A largely helical protein surface that mixes exposed hydrophobic side chains with polar and charged ones poses a problem of fit: a binder has to cover the greasy parts without crowding them or stranding polar groups away from water. The target here, a DUF5678 domain-containing protein from Streptosporangiales, offered such a surface, and the binder was a nanobody.

Target sequence: MTSELAERKRALELLRTAFPDYRIVFSKGRWVAVSAGSPPEVFFAESPSRLCGQLFQAQLRAGGTVVPFRRAVPPRDGTAEAAP

Starting nanobody: QVQLVESGGGLVQAGGSLRLSCAASGRTFGITLMGWFRQAPGKEREFVAAIQWSGDFTYYADSVKGRFTISRDNAKNTVYLQMNSLKPEDTAVYYCAAISPSQSRFGLSNANYWGQGTQVTVSS

Folding the sequences together gives this model.
């Protein structure tokens, strides 16, 4: 049990360092991450590796060169922008 | 603004080894995380491994832990995936991915980059 707790603590430190925009906890047998966004996204995983994959993939989808609703990007020609 | 080019894929017998490379070029300043995903025919793309660009973070999918090693050479802007003890179920197109922060009108966001993929085929 002691090595599991140490491994859990190290995994939390690594995940928090890699994904600083997320609040990451281990609670009630689950790995949980909550984004800082609005609305916040919540991720659940059975292992830190699965959570890492979910967060990496989520950041890749969110962090593309497209900024979908921060600025109403589709009307580049200067017409009225849609609210997100 | 960042290009990712994978190499090192190919055909290998089960139990064999391959080393994949992913070279980043262009405006690579600010890359914070790089990693590998794979997609087998008829399956969803799945996470394989990730490495923090400046730090000690590495993480692996359970299916590859102990067999694959991710590493980096920051001077060459390159990430490596050493794949040992390969199995037929490792057969897939392997994609490199990278995340870097960018500024936007509404705050910090991440730009994401994908390579075109490299085929790995493990025969039984």
């Amino acid at each position: 049990m002691t090595s599991e707790l140490a491994e859990r603590k190290r995994a939390l430190e690594l995940l928090r360092t890699a994904f600083p925009d997320y609040r990451i906890v281990f609670s009630k047998g689950r790995w949980v991450a909550v984004s800082a966004g609005s609305p916040p996204e919540v991720f659940f995983a059975e292992s830190p590796s699965r959570l890492c994959g979910q967060l990496f993939q989520a950041q890749l989808r969110a962090g593309g060169t497209v900024v979908p609703f921060r600025r109403a990007v589709p009307p580049r020609d200067g017409t009225a922008e849609a609210a997100p | 603004q960042v290009q990712l080019v994978e190499s090192g894929g190919g055909l290998v017998q089960a139990g064999g080894s391959l080393r994949l490379s992913c070279a980043a070029s262009g405006r690579t300043f600010g890359i914070t995380l790089m990693g590998w995903f794979r997609q087998a025919p008829g399956k969803e793309r799945e996470f394989v491994a990730a490495i923090q660009w400046s730090g000690d973070f590495t993480y692996y999918a359970d299916s590859v832990k102990g067999r694959f090693t991710i590493s980096r050479d920051n001077a060459k802007n390159t990430v490596y995936l050493q794949m040992n003890s390969l199995k037929p179920e490792d057969t897939a197109v392997y994609y490199c991915a990278a995340i870097s922060p960018s500024q936007s009108r509404f705050g910090l966001s991440n730009a994401n980059y994908w390579g075109q993929g490299t085929q790995v085929t493990v025969s039984s």

All structures and outcomes below are model predictions, and experiments might show something different. Residues are numbered sequentially along each chain, without an antibody numbering scheme. Each candidate was built on the baseline, the best design up to that point, and compared with it.

The first candidate carried Gln52Phe in CDR2, where the glutamine only grazed the target's Thr17 and Ala18. The mutation seemed to help predicted binding and entered the baseline. In a shifted pose, the ring packed against the target's Leu14, Ala18 and Cys52, and the binder's Arg45 gained a backbone hydrogen bond with target Gln57. This mostly nonpolar patch probably suited an aromatic ring better than an amide.

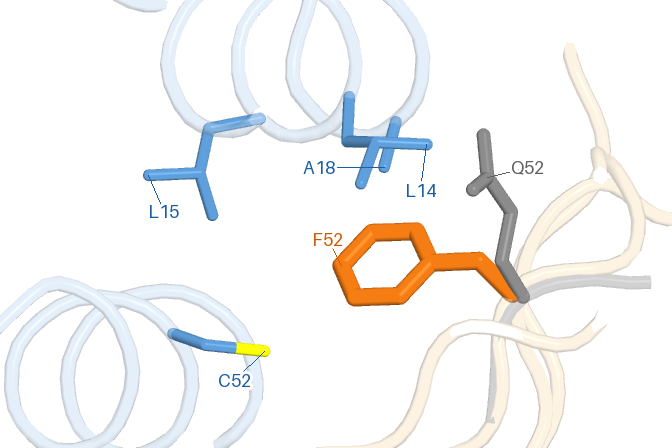
Gln52Phe, with the old binder laid onto the new pose, showing the old side chain in gray, the new one in orange and target Leu14, Leu15, Ala18 and Cys52 in blue. Dashes in these pictures mark polar contacts in a single prediction; only those that persist from model to model count as bonds in the text.

Leu33Gln altered a CDR1 residue that lay against the target's Ala18, Phe19 and Phe56. Recognition of the target was predicted to deteriorate, so leucine stayed. Glutamine still reached both phenylalanines but lost Ala18, and the pose moved, breaking the new hydrogen bond to target Gln57. Placing a polar amide against these rings likely cost hydration without offering much in return.

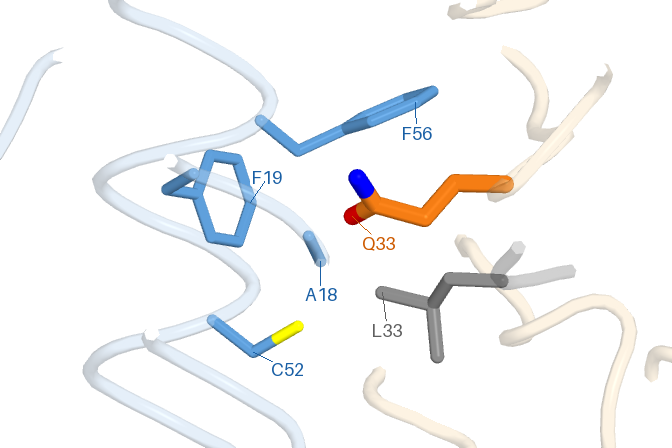
Leu33Gln beside target Ala18, Phe19, Cys52 and Phe56.

Phe57Asn in CDR2 came with Ser102Arg in CDR3. The phenylalanine rested on the target's Arg10 and Leu14, while the serine had no steady contact. Under this pair the modelled interface became stronger, and both were carried forward. Asn57 kept only Leu14, Arg102 found no steady partner, and the binder's Leu108 picked up target Pro20. A large ring was evidently dispensable at position 57, but neither mutation could be credited alone.

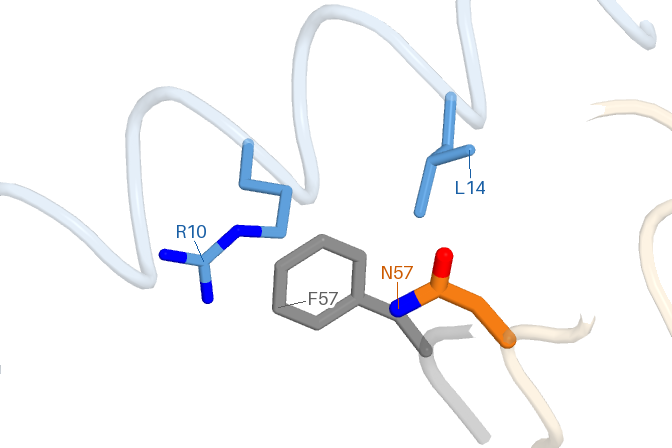
Phe57Asn with target Arg10 and Leu14.

The next candidate combined Ile31Thr in CDR1 with Asn110Ser in CDR3. The isoleucine had no lasting contact, whereas the asparagine hydrogen-bonded to the target's Gln59 and the backbone of its Ala18. With both in the sequence, predicted affinity was essentially unchanged, and the baseline stood. Thr31 stayed out of contact and the shorter serine lost the hydrogen bonds, but a shift brought the binder's Trp53 and Pro101 onto target Ala18, perhaps compensating.

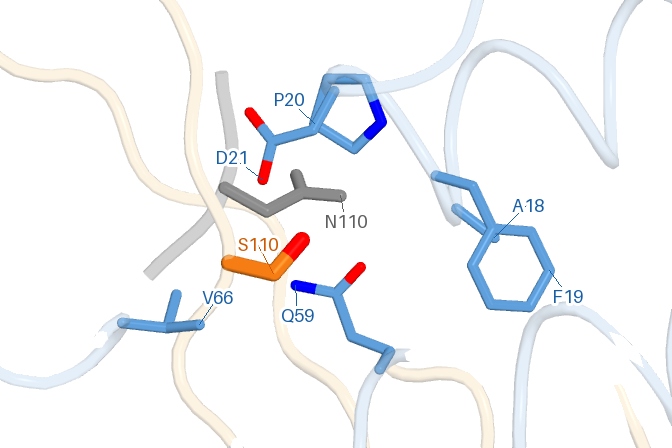
Asn110Ser near target Ala18, Phe19, Pro20, Asp21 and Gln59.

Phe52Ser and Ile99Val shrank two side chains together. Phe52 covered the target's Leu14, Ala18 and Cys52, and Ile99 in CDR3 met its Phe19, Phe56 and Gln59. The predicted call was sharply reduced binding, and the pair was dropped. In the altered pose, serine retained only Leu14, and valine touched Ala18 and Phe56. Removing the ring that had helped earlier was a plausible cause, although the valine could have contributed.

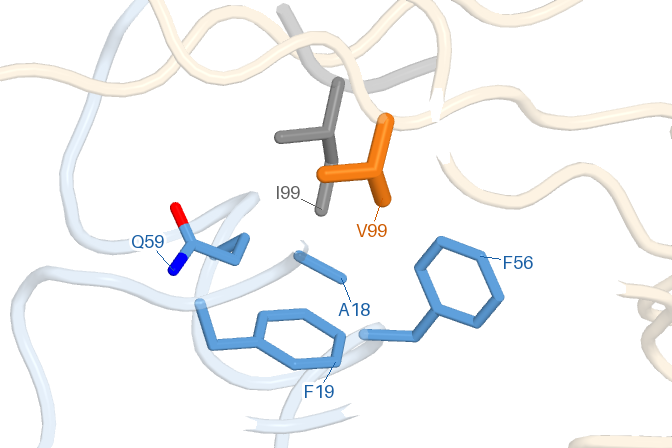
Ile99Val with target Ala18, Phe19, Phe56 and Gln59.

Ile99Val was then paired with Phe106Gly, also in CDR3. The isoleucine had the same partners as before, and the phenylalanine had no stable contact with the target. This combination was expected to make a less potent binder and was set aside. Valine held only target Phe56, and glycine made no steady contact. Lost packing or a more flexible loop might have been responsible.

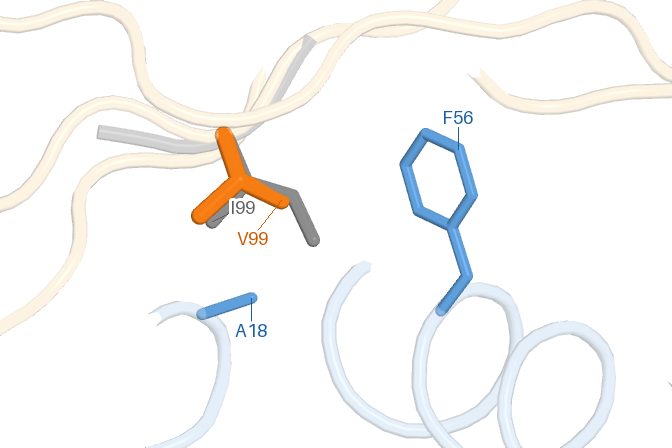
Ile99Val near target Ala18 and Phe56, with the old binder laid onto the new pose.

Gly55Thr added a side chain at a CDR2 position that had no consistent contact. It appeared to help binding in the model and joined the baseline. Threonine packed on the target's Leu14, and the binder's Gln3 gained a distant contact with target Phe69. The small branched side chain probably extended the cover over Leu14 while leaving its hydroxyl free to meet water.

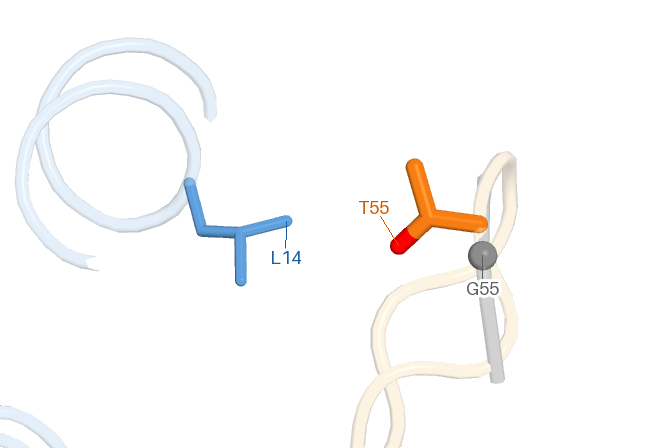
Gly55Thr beside target Leu14.

Ala50Met in CDR2 was tried with Ile99Leu. Both original residues touched the target's Phe56, with the isoleucine also reaching its Phe19 and Gln59. Predicted recognition deteriorated greatly, and neither mutation was kept. Yet methionine added target Cys52 and leucine added target Leu60. Extra bulk or altered branching may have fitted poorly around Phe56, a reminder that touching more residues need not mean fitting better.

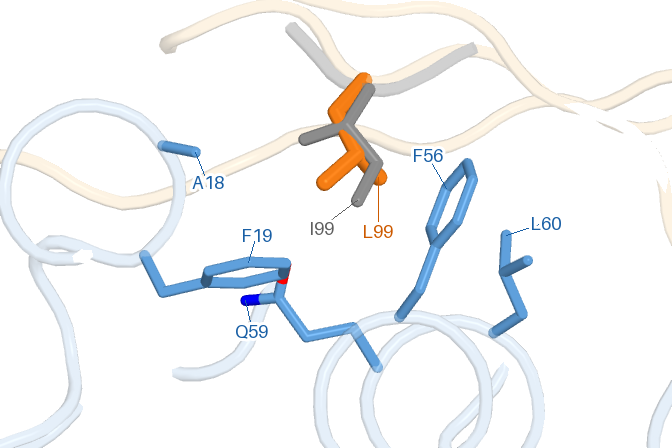
Ile99Leu among target Ala18, Phe19, Phe56, Gln59 and Leu60.

Another candidate brought together Ile99Val, Phe106Thr and Tyr113Lys in CDR3. Ile99 lay on the target's Phe19, Phe56 and Gln59, Phe106 had no steady partner, and Tyr113 packed on target Val67. The interface was computed to become stronger, and all three passed into the baseline. Valine kept only Phe56, threonine remained out of contact, and lysine merely brushed target Leu60. As the pose shifted, the binder's Thr32 gained target Ala18, but other contacts disappeared, so packing did not explain the result. Having also appeared in two weaker candidates, Val99 could not be called beneficial in itself.

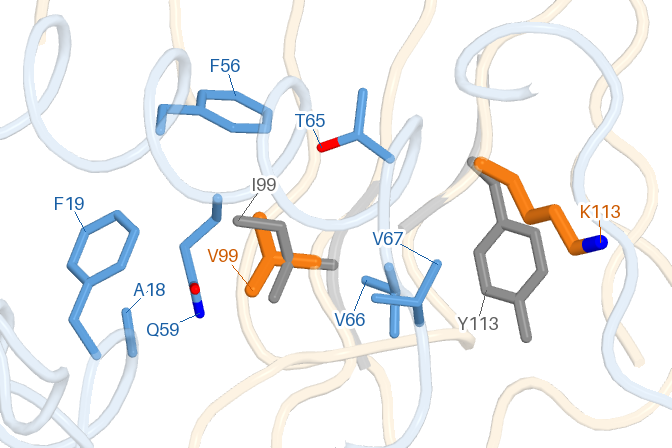
Ile99Val and Tyr113Lys with target Phe19, Phe56, Gln59 and Val67.

Phe52Leu and Tyr59Lys replaced two CDR2 rings. Phe52 now rested on the target's Leu14 and Ala18, and Tyr59 on its Pro48, Ser49 and Cys52. Once both were in place, predicted affinity was much lower, and the rings were retained. The replacements kept those partners, with leucine adding target Thr17 and lysine adding Leu14, but the pose moved and the binder's Thr55 lost Leu14. Flexible chains may have been poor substitutes for flat rings, though their separate effects were unresolved.

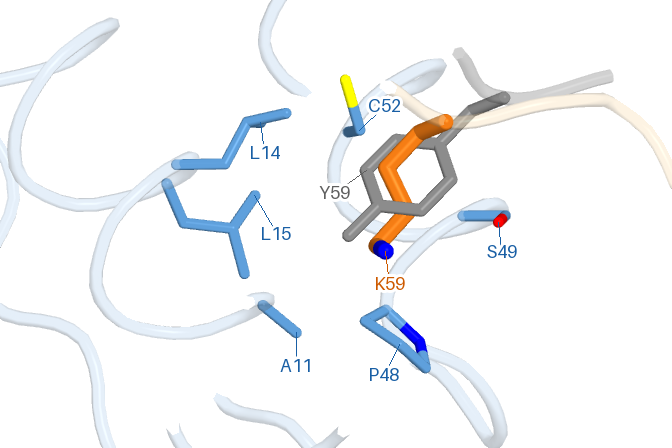
Tyr59Lys with target Leu14, Pro48, Ser49 and Cys52.

Leu108Phe enlarged a CDR3 residue that had no steady contact in this baseline. The prediction was no real effect on binding, so leucine remained. The ring reached the target's Asp21 in a shifted pose. A carboxylate offers little to a hydrophobic ring, which may be why the contact brought no benefit.

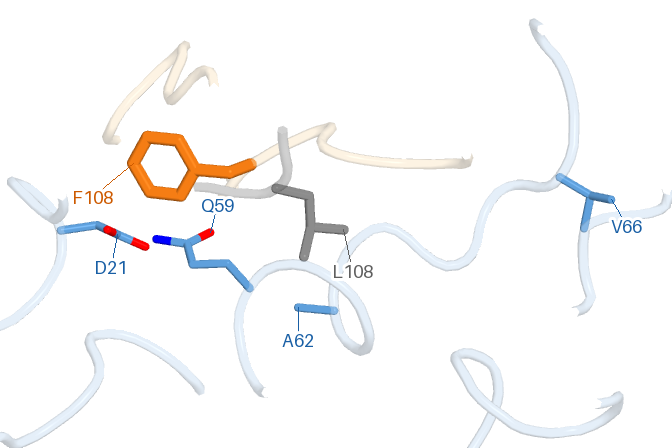
Leu108Phe near target Asp21, Gln59, Ala62 and Val66.

Thr32Val, Asn57Leu and Pro101Leu introduced aliphatic side chains across the three CDRs, where the old residues touched the target's Ala18, Leu14 and Pro20, respectively. The candidate was modelled as a less potent binder and was discarded. Each replacement kept the same partner, although the pose changed. The contacts gave no clear explanation, but losing proline's restraint on the loop was one possibility.

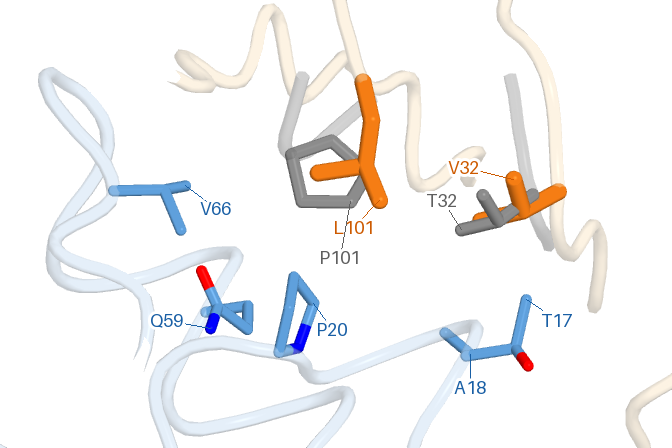
Pro101Leu and Thr32Val near target Thr17, Ala18 and Pro20.

Tyr59Trp enlarged the ring that sat on the target's Pro48, Ser49 and Cys52. It seemed to hurt predicted binding, and tyrosine stayed. Tryptophan additionally reached target Ala11, Leu14 and Leu15, but the binder moved, its Thr32 leaving Ala18 and its Thr55 leaving Leu14. The larger ring apparently gained its contacts at the expense of others.

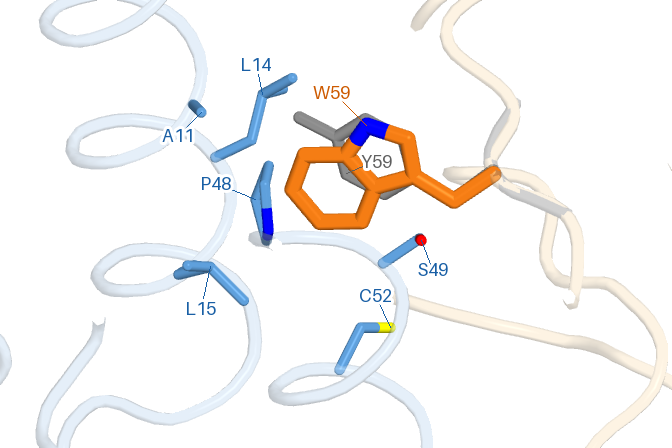
Tyr59Trp with target Ala11, Leu14, Leu15, Pro48, Ser49 and Cys52, the old binder laid onto the new pose.

Thr55Leu, Tyr59His and Ser109Ile came next. Thr55 touched the target's Leu14, Tyr59 held its usual patch, and Ser109 in CDR3 skimmed target Gly63. Recognition was expected to deteriorate markedly, and the baseline was left alone. In a shifted pose, leucine kept Leu14, isoleucine grazed target Pro68, and histidine kept the tyrosine's partners while hydrogen-bonding to target Ser49. No mutation was isolated, but the result was consistent with tyrosine's size and shape suiting position 59.

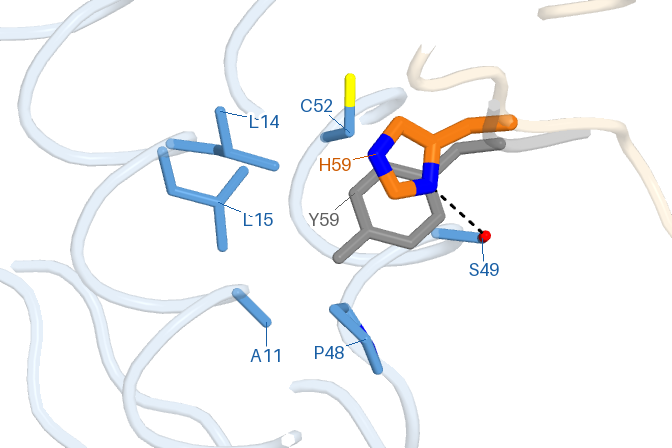
Tyr59His with target Pro48, Ser49 and Cys52.

Gly35Ala added a methyl group at the end of CDR1, where glycine lay in marginal contact with the target's Phe56. The computed interface became far weaker, and glycine was kept. The model could not place this variant with confidence, so its contacts were unknown. One tentative reading is that the absence of a side chain left room for Phe56.

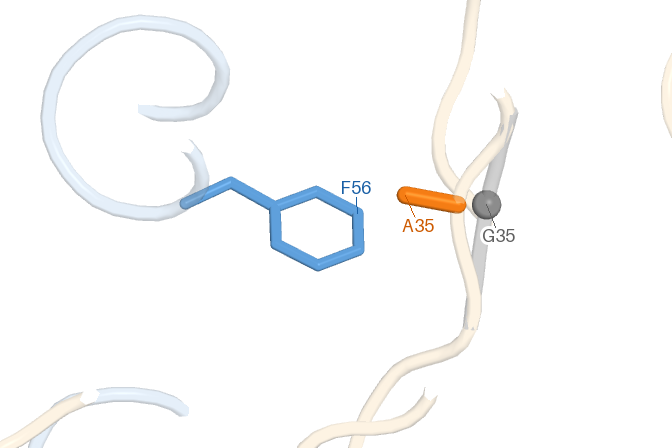
Gly35Ala near target Phe56, with the variant laid onto the earlier design's pose.

Thr32Phe put a ring where the CDR1 threonine rested on the target's Ala18. Predicted affinity was lower, and the mutation was not adopted. Phenylalanine touched target Thr17 as well as Ala18, and in the changed pose the binder's Asn57 hydrogen-bonded to target Arg10. These gains did not explain the decline, though threonine's compact, partly polar side chain may simply have fitted better.

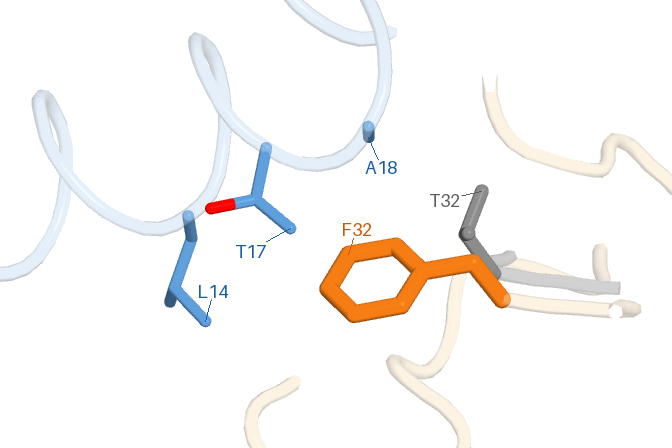
Thr32Phe with target Leu14, Thr17 and Ala18.

The best design overall carried Gln52Phe, Gly55Thr, Phe57Asn, Ile99Val, Ser102Arg, Phe106Thr and Tyr113Lys. It was predicted to bind far better than the starting nanobody, with a confidently modelled interface.

Final sequence: QVQLVESGGGLVQAGGSLRLSCAASGRTFGITLMGWFRQAPGKEREFVAAIFWSTDNTYYADSVKGRFTISRDNAKNTVYLQMNSLKPEDTAVYYCAAVSPRQSRTGLSNANKWGQGTQVTVSS

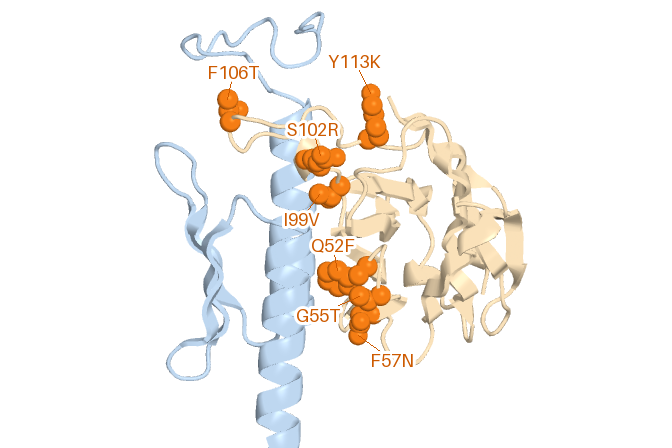
The whole final complex, with the target in pale blue, the binder in pale orange and side chains that differ from the start as orange spheres.

For this target, the predictions favored a close hydrophobic fit around its Phe56 and Leu60. The binder supplied this with Leu33, Phe37, Phe47 and Trp114 alongside the small Gly35, Ala50, Ala97 and Val99. Over the target's Leu14 and Ala18, they favored an aromatic ring at binder position 52 flanked by compact threonines at 32 and 55, with asparagine acceptable at 57. Tyrosine remained the preferred residue at binder position 59, against target Pro48, Ser49 and Cys52. Polar contacts completed the modelled interface: binder Asp62 formed a salt bridge with target Arg50, while binder Arg45 and Asn112 made backbone-mediated hydrogen bonds with target Gln57 and Gln59, respectively.

The predictions argued against a polar amide at binder position 33, even a methyl group at 35, and larger side chains at 32 or 59. Combinations that removed the ring at 52 or enlarged position 50 also fared badly. Above all, they favored side chains sized to the available space over those that merely reached more of the target.